The target was a bacterial nitroreductase domain-containing protein.

Target sequence: MDLLKAIVERRSVRSFRADFVPEDMLRRLVEAGIWAPSGGNAQTWRFIIITDGGSIRRLKMLSPGLLGNPPAVIVICQDVAKAERKGAKLGKEVLSLMDSAMAAQNIMLAAYAEGLGTCIVRSFHPGGVQKLLRLPEYIEPQILISVGVPVSMPKPPKRNFDIVSFQEYRSND

Starting minibinder sequence: MTPEEKALKGAKILYKSMKNVNGDILPNSFDEIPEDFQQLIVNGVLTDEFNDEFFDEYDKKVEELAKKLQ

Every structure and outcome here came from a computer prediction, and none was measured in an experiment.

## Design 1: position 50

We begin with leucine in place of the binder's Phe50, a loop residue that rested against the target's Leu62, His125 and Gly128. Introduce that mutation and what you got was a decline in predicted binding. The binder could no longer be placed with confidence. Leucine is also hydrophobic, so the size and flat face of the ring probably mattered. The starting design remained the incumbent, our best so far.

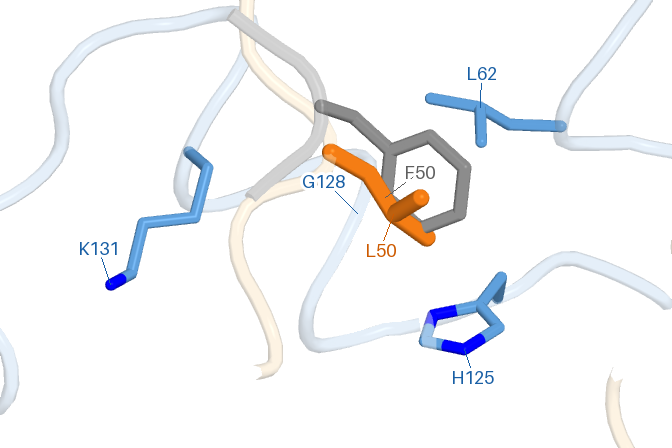
Leucine in place of Phe50 near the target's Leu62, His125 and Gly128, with the old side chain gray, the new one orange and target residues blue. Throughout, dashed lines are the polar contacts of just the one model drawn; only those that persist from model to model count as bonds in the text.

## Design 2: positions 17, 21 and 48

Next came alanine in place of the binder's Ser17, glycine in place of Val21 and proline in place of Asp48. On the target, Ser17 touched Met61, Val21 touched Lys60 and Met61, and Asp48 hydrogen-bonded to His125 beside Gly127.

According to the prediction, these mutations made the binder far worse at holding the target, with no reliable pose. Glycine may have loosened the first helix, and proline could not supply aspartate's hydrogen bond, but their effects were inseparable.

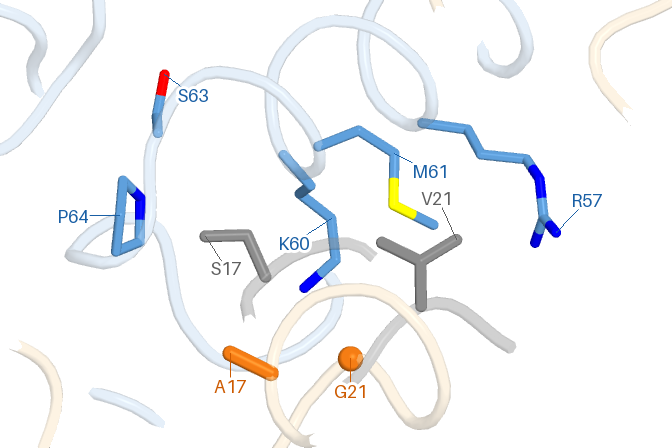
Glycine in place of Val21 and alanine in place of Ser17, near the target's Lys60, Met61 and Pro64.

## Design 3: positions 13, 17 and 55

Here the binder had leucine in place of Ile13, threonine in place of Ser17 and glutamate in place of Phe55. Ile13 grazed the target's Pro64, Ser17 met Met61, and Phe55, in the third helix, lay against Arg58, Met61 and Leu62.

As a variant of the incumbent, this was predicted to be a much weaker binder, and its placement was uncertain. I would suspect the glutamate, which brought charge to a largely hydrophobic patch, though it was not tested alone.

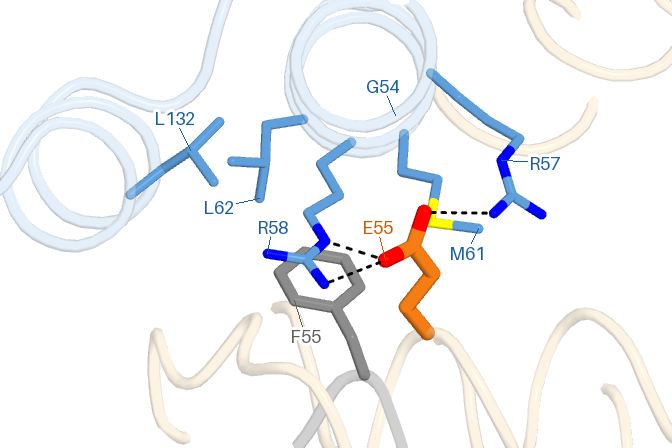
Glutamate in place of Phe55, near the target's Arg58, Met61 and Leu62.

## Design 4: positions 22, 45 and 49

Now take histidine in place of the binder's Asn22, proline in place of Val45 and methionine in place of Glu49. Asn22 and Val45 only brushed the target's Arg57 and His125, respectively, while Glu49 formed a salt bridge with Lys131.

In this variant, the binder's modelled hold was far weaker, and no dependable pose emerged. Methionine could not pair with lysine's charge, and proline may have disrupted the second helix.

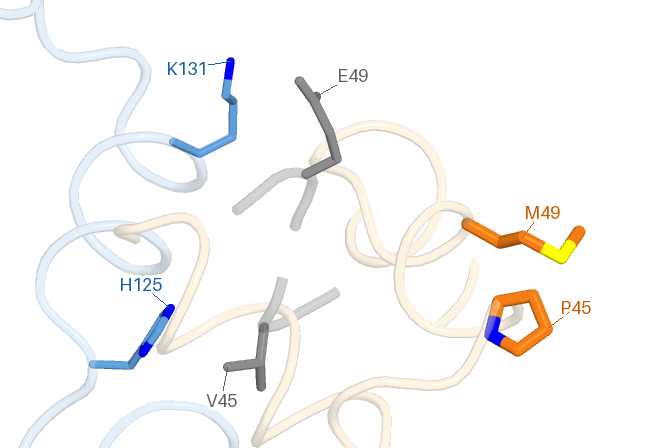
Methionine in place of Glu49 and proline in place of Val45, laid onto the earlier pose near the target's His125 and Lys131.

## Design 5: positions 49 and 59

This design put phenylalanine in place of the binder's Glu49 and glutamate in place of Asp59. The old residues formed salt bridges with the target's Lys131 and Arg57, respectively.

Make both mutations and what you got was a drop in predicted binding. The pose shifted, and Glu59 kept the bridge to Arg57, but Phe49 found no lasting contact. Losing the Lys131 pairing seemed the likelier cause. We still had our original incumbent.

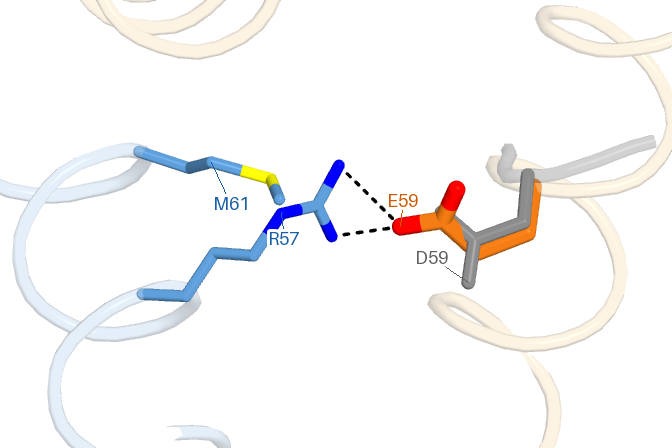
Glutamate in place of Asp59, near the target's Arg57 and Met61.

## Design 6: position 20

Consider arginine in place of the binder's Asn20, which sat in the first helix and scarcely reached the target's Leu67. According to the prediction, it made the binder better at holding the target.

Arg20 lay against Leu67 and hydrogen-bonded to the backbone of the target's Pro64. The pose shifted, and the binder's Phe55 picked up the target's Leu132. Arginine's length probably let its hydrocarbon stem pack while its tip reached the loop backbone. This became the incumbent.

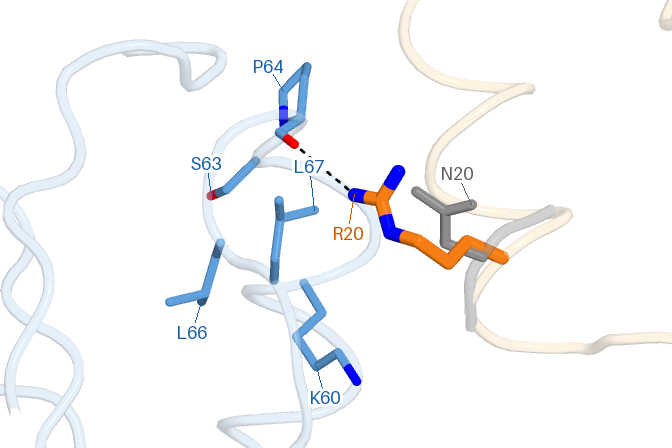
Arginine in place of Asn20, near the target's Pro64, Leu66 and Leu67.

## Design 7: positions 17 and 51

Then came alanine in place of the binder's Ser17, which touched the target's Met61, and aspartate in place of Asn51, which skimmed Lys131. As a variant of the incumbent, this was a stronger binder in the model.

Ala17 contacted both Met61 and Pro64, and Asp51 settled against Lys131. The binder's Leu14 gained contact with Pro64, while Phe55 lost Leu132. Alanine plausibly suited the nonpolar surface, and aspartate the nearby positive charge, though neither could claim sole credit. Both were carried forward.

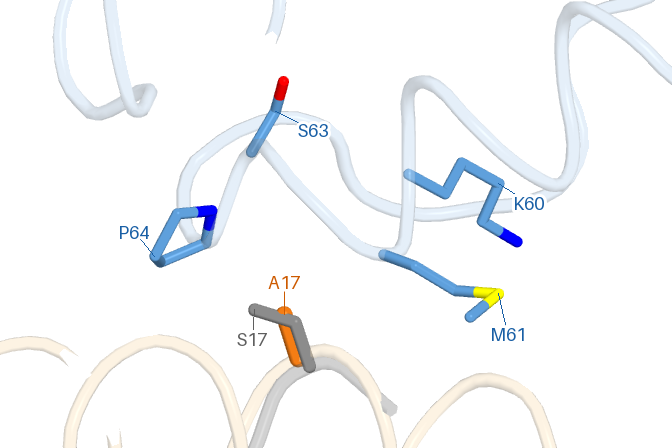
Alanine in place of Ser17, near the target's Met61 and Pro64.

## Design 8: positions 17, 49 and 50

The binder next received serine in place of Ala17, tyrosine in place of Glu49 and serine in place of Phe50. On the target, Ala17 touched Met61 and Pro64, Glu49 paired with Lys131, and Phe50 covered Leu62, His125 and Gly128.

In this variant, the predicted hold was much weaker, with no trustworthy pose. Serine had been workable at 17 earlier, so removing the loop's charge and ring together was the more probable explanation.

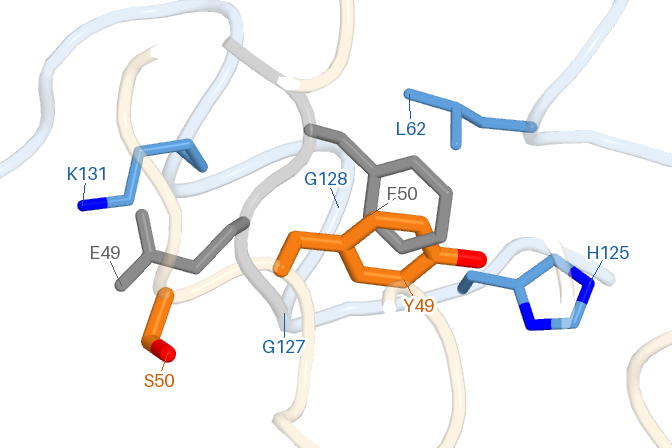
Tyrosine in place of Glu49 and serine in place of Phe50, near the target's Leu62, His125 and Lys131.

## Design 9: positions 17, 21 and 48

Now we had glutamine in place of the binder's Ala17, tyrosine in place of Val21 and leucine in place of Asp48. Ala17 met the target's Met61 and Pro64, Val21 by now touched Arg57, Lys60 and Met61, and Asp48 hydrogen-bonded to His125.

Introduce these and what you got was a steep decline in computed binding. The binder's position became unclear. The larger side chains may have crowded the first helix off the target, and leucine offered His125 no polar partner.

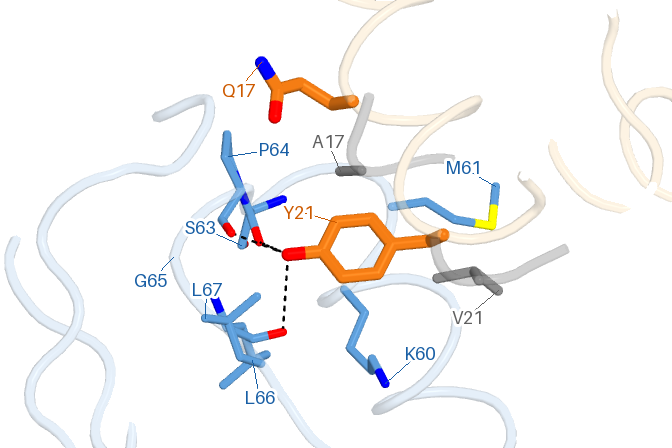
Tyrosine in place of Val21 and glutamine in place of Ala17, near the target's Lys60, Met61 and Pro64.

## Design 10: positions 20, 21 and 59

This design carried glutamate in place of the binder's Arg20, methionine in place of Val21 and serine in place of Asp59. Arg20 engaged the target's Pro64 and Leu67, Val21 rested on Arg57, Lys60 and Met61, and Asp59 paired with Arg57.

According to the prediction, the binder became far worse at holding the target, and no convincing pose remained. Glutamate could not donate arginine's hydrogen bond, nor could serine form a salt bridge, so several losses probably added up.

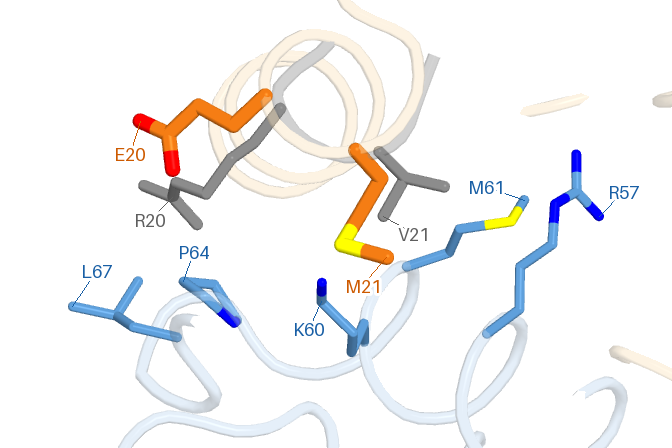
Methionine in place of Val21 and glutamate in place of Arg20, laid onto the earlier pose near the target's Met61, Pro64 and Leu67.

## Design 11: positions 20, 51 and 55

Here we had tyrosine in place of the binder's Arg20, leucine in place of Asp51 and methionine in place of Phe55. On the target, Arg20 contacted Pro64 and Leu67, Asp51 touched Lys131, and Phe55 covered Arg58, Met61 and Leu62.

Compared with the incumbent, this was predicted to be a far weaker binder, and it could not be reliably placed. Arginine's reach, aspartate's charge or phenylalanine's broad face could each have been what was missing.

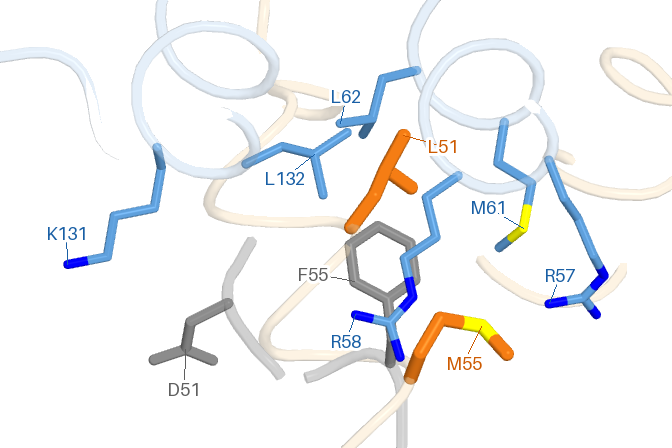
Methionine in place of Phe55 and leucine in place of Asp51, laid onto the earlier pose near the target's Met61, Leu62 and Lys131.

## Design 12: positions 29, 44 and 58

Next were glutamate in place of the binder's Ser29, alanine in place of Gly44 and phenylalanine in place of Tyr58. Only Tyr58 had a steady contact, with the target's Met61. In this variant, the binder's modelled hold was stronger.

Phe58 stayed on Met61, Glu29 and Ala44 made no regular contact, and the binder's Asn22 gained a hydrogen bond to the target's Arg57. The contacts did not clearly explain the gain. Alanine may have steadied the second helix, or phenylalanine may have suited methionine better. All three entered the incumbent.

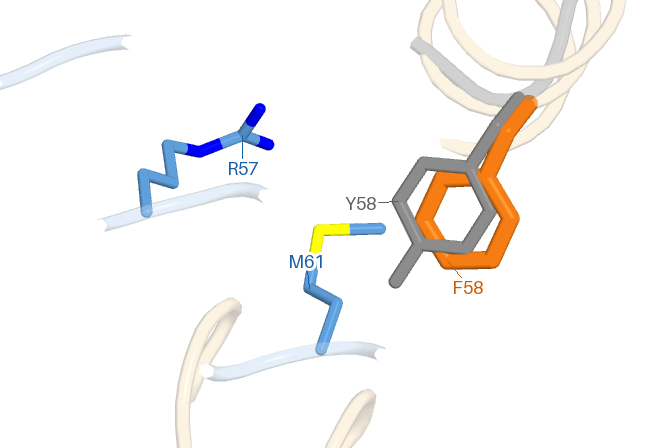
Phenylalanine in place of Tyr58, near the target's Arg57 and Met61.

## Design 13: positions 13 and 48

Take glutamate in place of the binder's Ile13, which grazed the target's Pro64, and alanine in place of Asp48, which hydrogen-bonded to His125 and touched Gly127. Make these mutations and what you got was a fall in predicted binding.

Glu13 still just brushed Pro64, and Ala48 kept Gly127 but lost the hydrogen bond. That loss was the likelier reason, though the new charge at 13 may have contributed.

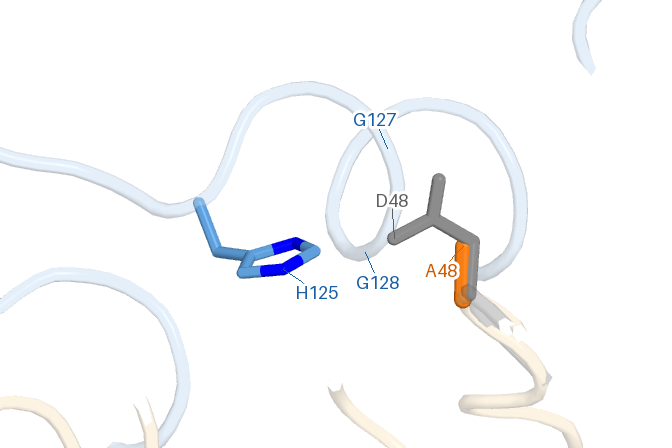
Alanine in place of Asp48, near the target's His125 and Gly127.

## Design 14: position 21

Now consider isoleucine in place of the binder's Val21, which lay against the target's Arg57, Lys60 and Met61. According to the prediction, this made the binder worse at holding the target.

Ile21 kept the same partners, but the binder's Ala17 lost touch with the target's Pro64. Even one extra carbon may have propped the helix away, so valine stayed.

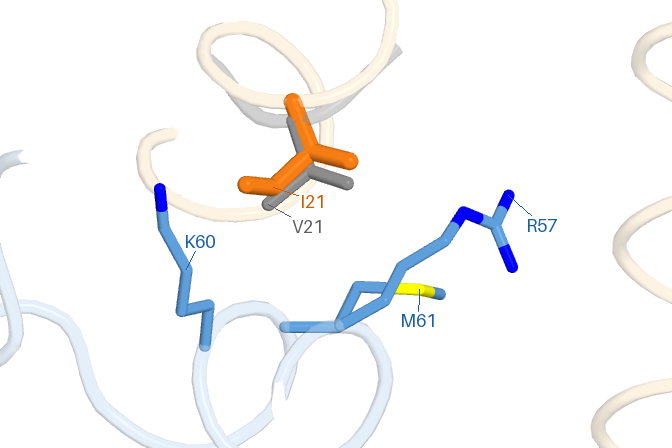
Isoleucine in place of Val21, near the target's Arg57, Lys60 and Met61.

## Design 15: position 17

This design put aspartate in place of the binder's Ala17, which sat against the target's Met61 and Pro64. As a variant of the incumbent, it was a far weaker binder in the model.

Asp17 touched the same residues, probably at the cost of burying a charge against nonpolar groups. The binder's Leu14 lost the target's His125. Its Arg20 traded the hydrogen bond to Pro64 for bonds to the backbone of the target's Lys60 and Ser63, coming close to Lys60's positive charge. Alanine was kept.

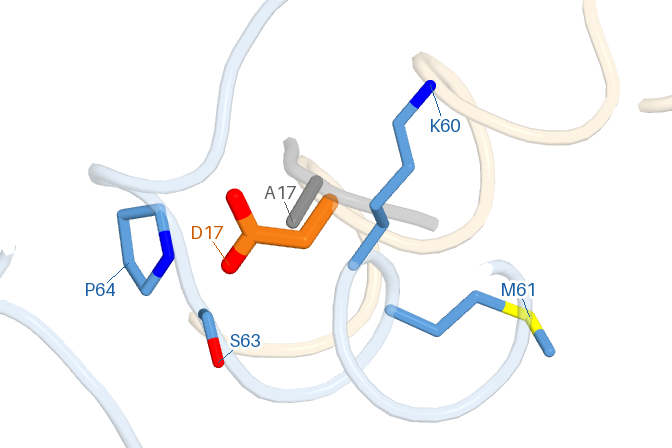
Aspartate in place of Ala17, near the target's Lys60, Met61 and Pro64.

## What the target wanted

The best overall was design 12, predicted to bind far better than the start, with a confidently modelled interface. It carried Ala17, Arg20, Glu29, Ala44, Asp51 and Phe58.

Final sequence: MTPEEKALKGAKILYKAMKRVNGDILPNEFDEIPEDFQQLIVNAVLTDEFDDEFFDEFDKKVEELAKKLQ

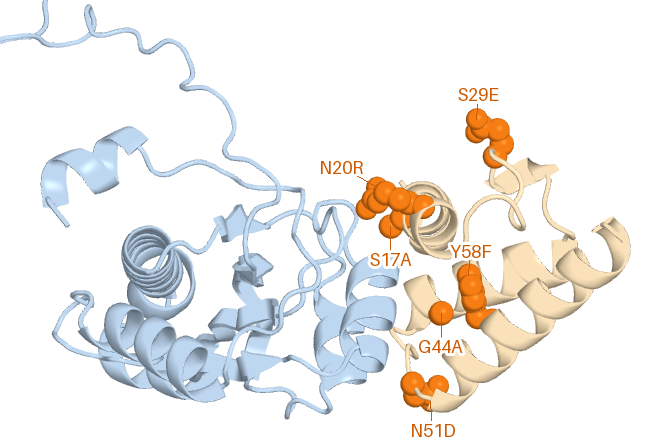
The final complex, with the target pale blue, the binder pale orange and side chains that differ from the start shown as orange spheres.

The predictions favored a close hydrophobic fit over the target's Met61, Leu62 and Pro64, supplied by the binder's Leu14, Ala17, Met18, Val21, Phe50, Phe55 and Phe58. That meant small side chains at 17 and 21, and rings at 50 and probably 55. At 20 they favored arginine, reaching the target's Pro64 backbone and Leu67.

Around that core, the favored design set acids against the target's basic residues: Glu49 with Lys131, Asp52 with Arg58 and Arg134, and Asp59 with Arg57. The binder's Asp48 and Asn22 added hydrogen bonds to the target's His125 and Arg57, respectively, although much of this rim was tested only in combination or not at all.

If you follow the predictions, avoid charge at binder position 17, extra bulk at 21 and a smaller side chain at 50, and be wary of removing the acids at 48 and 49.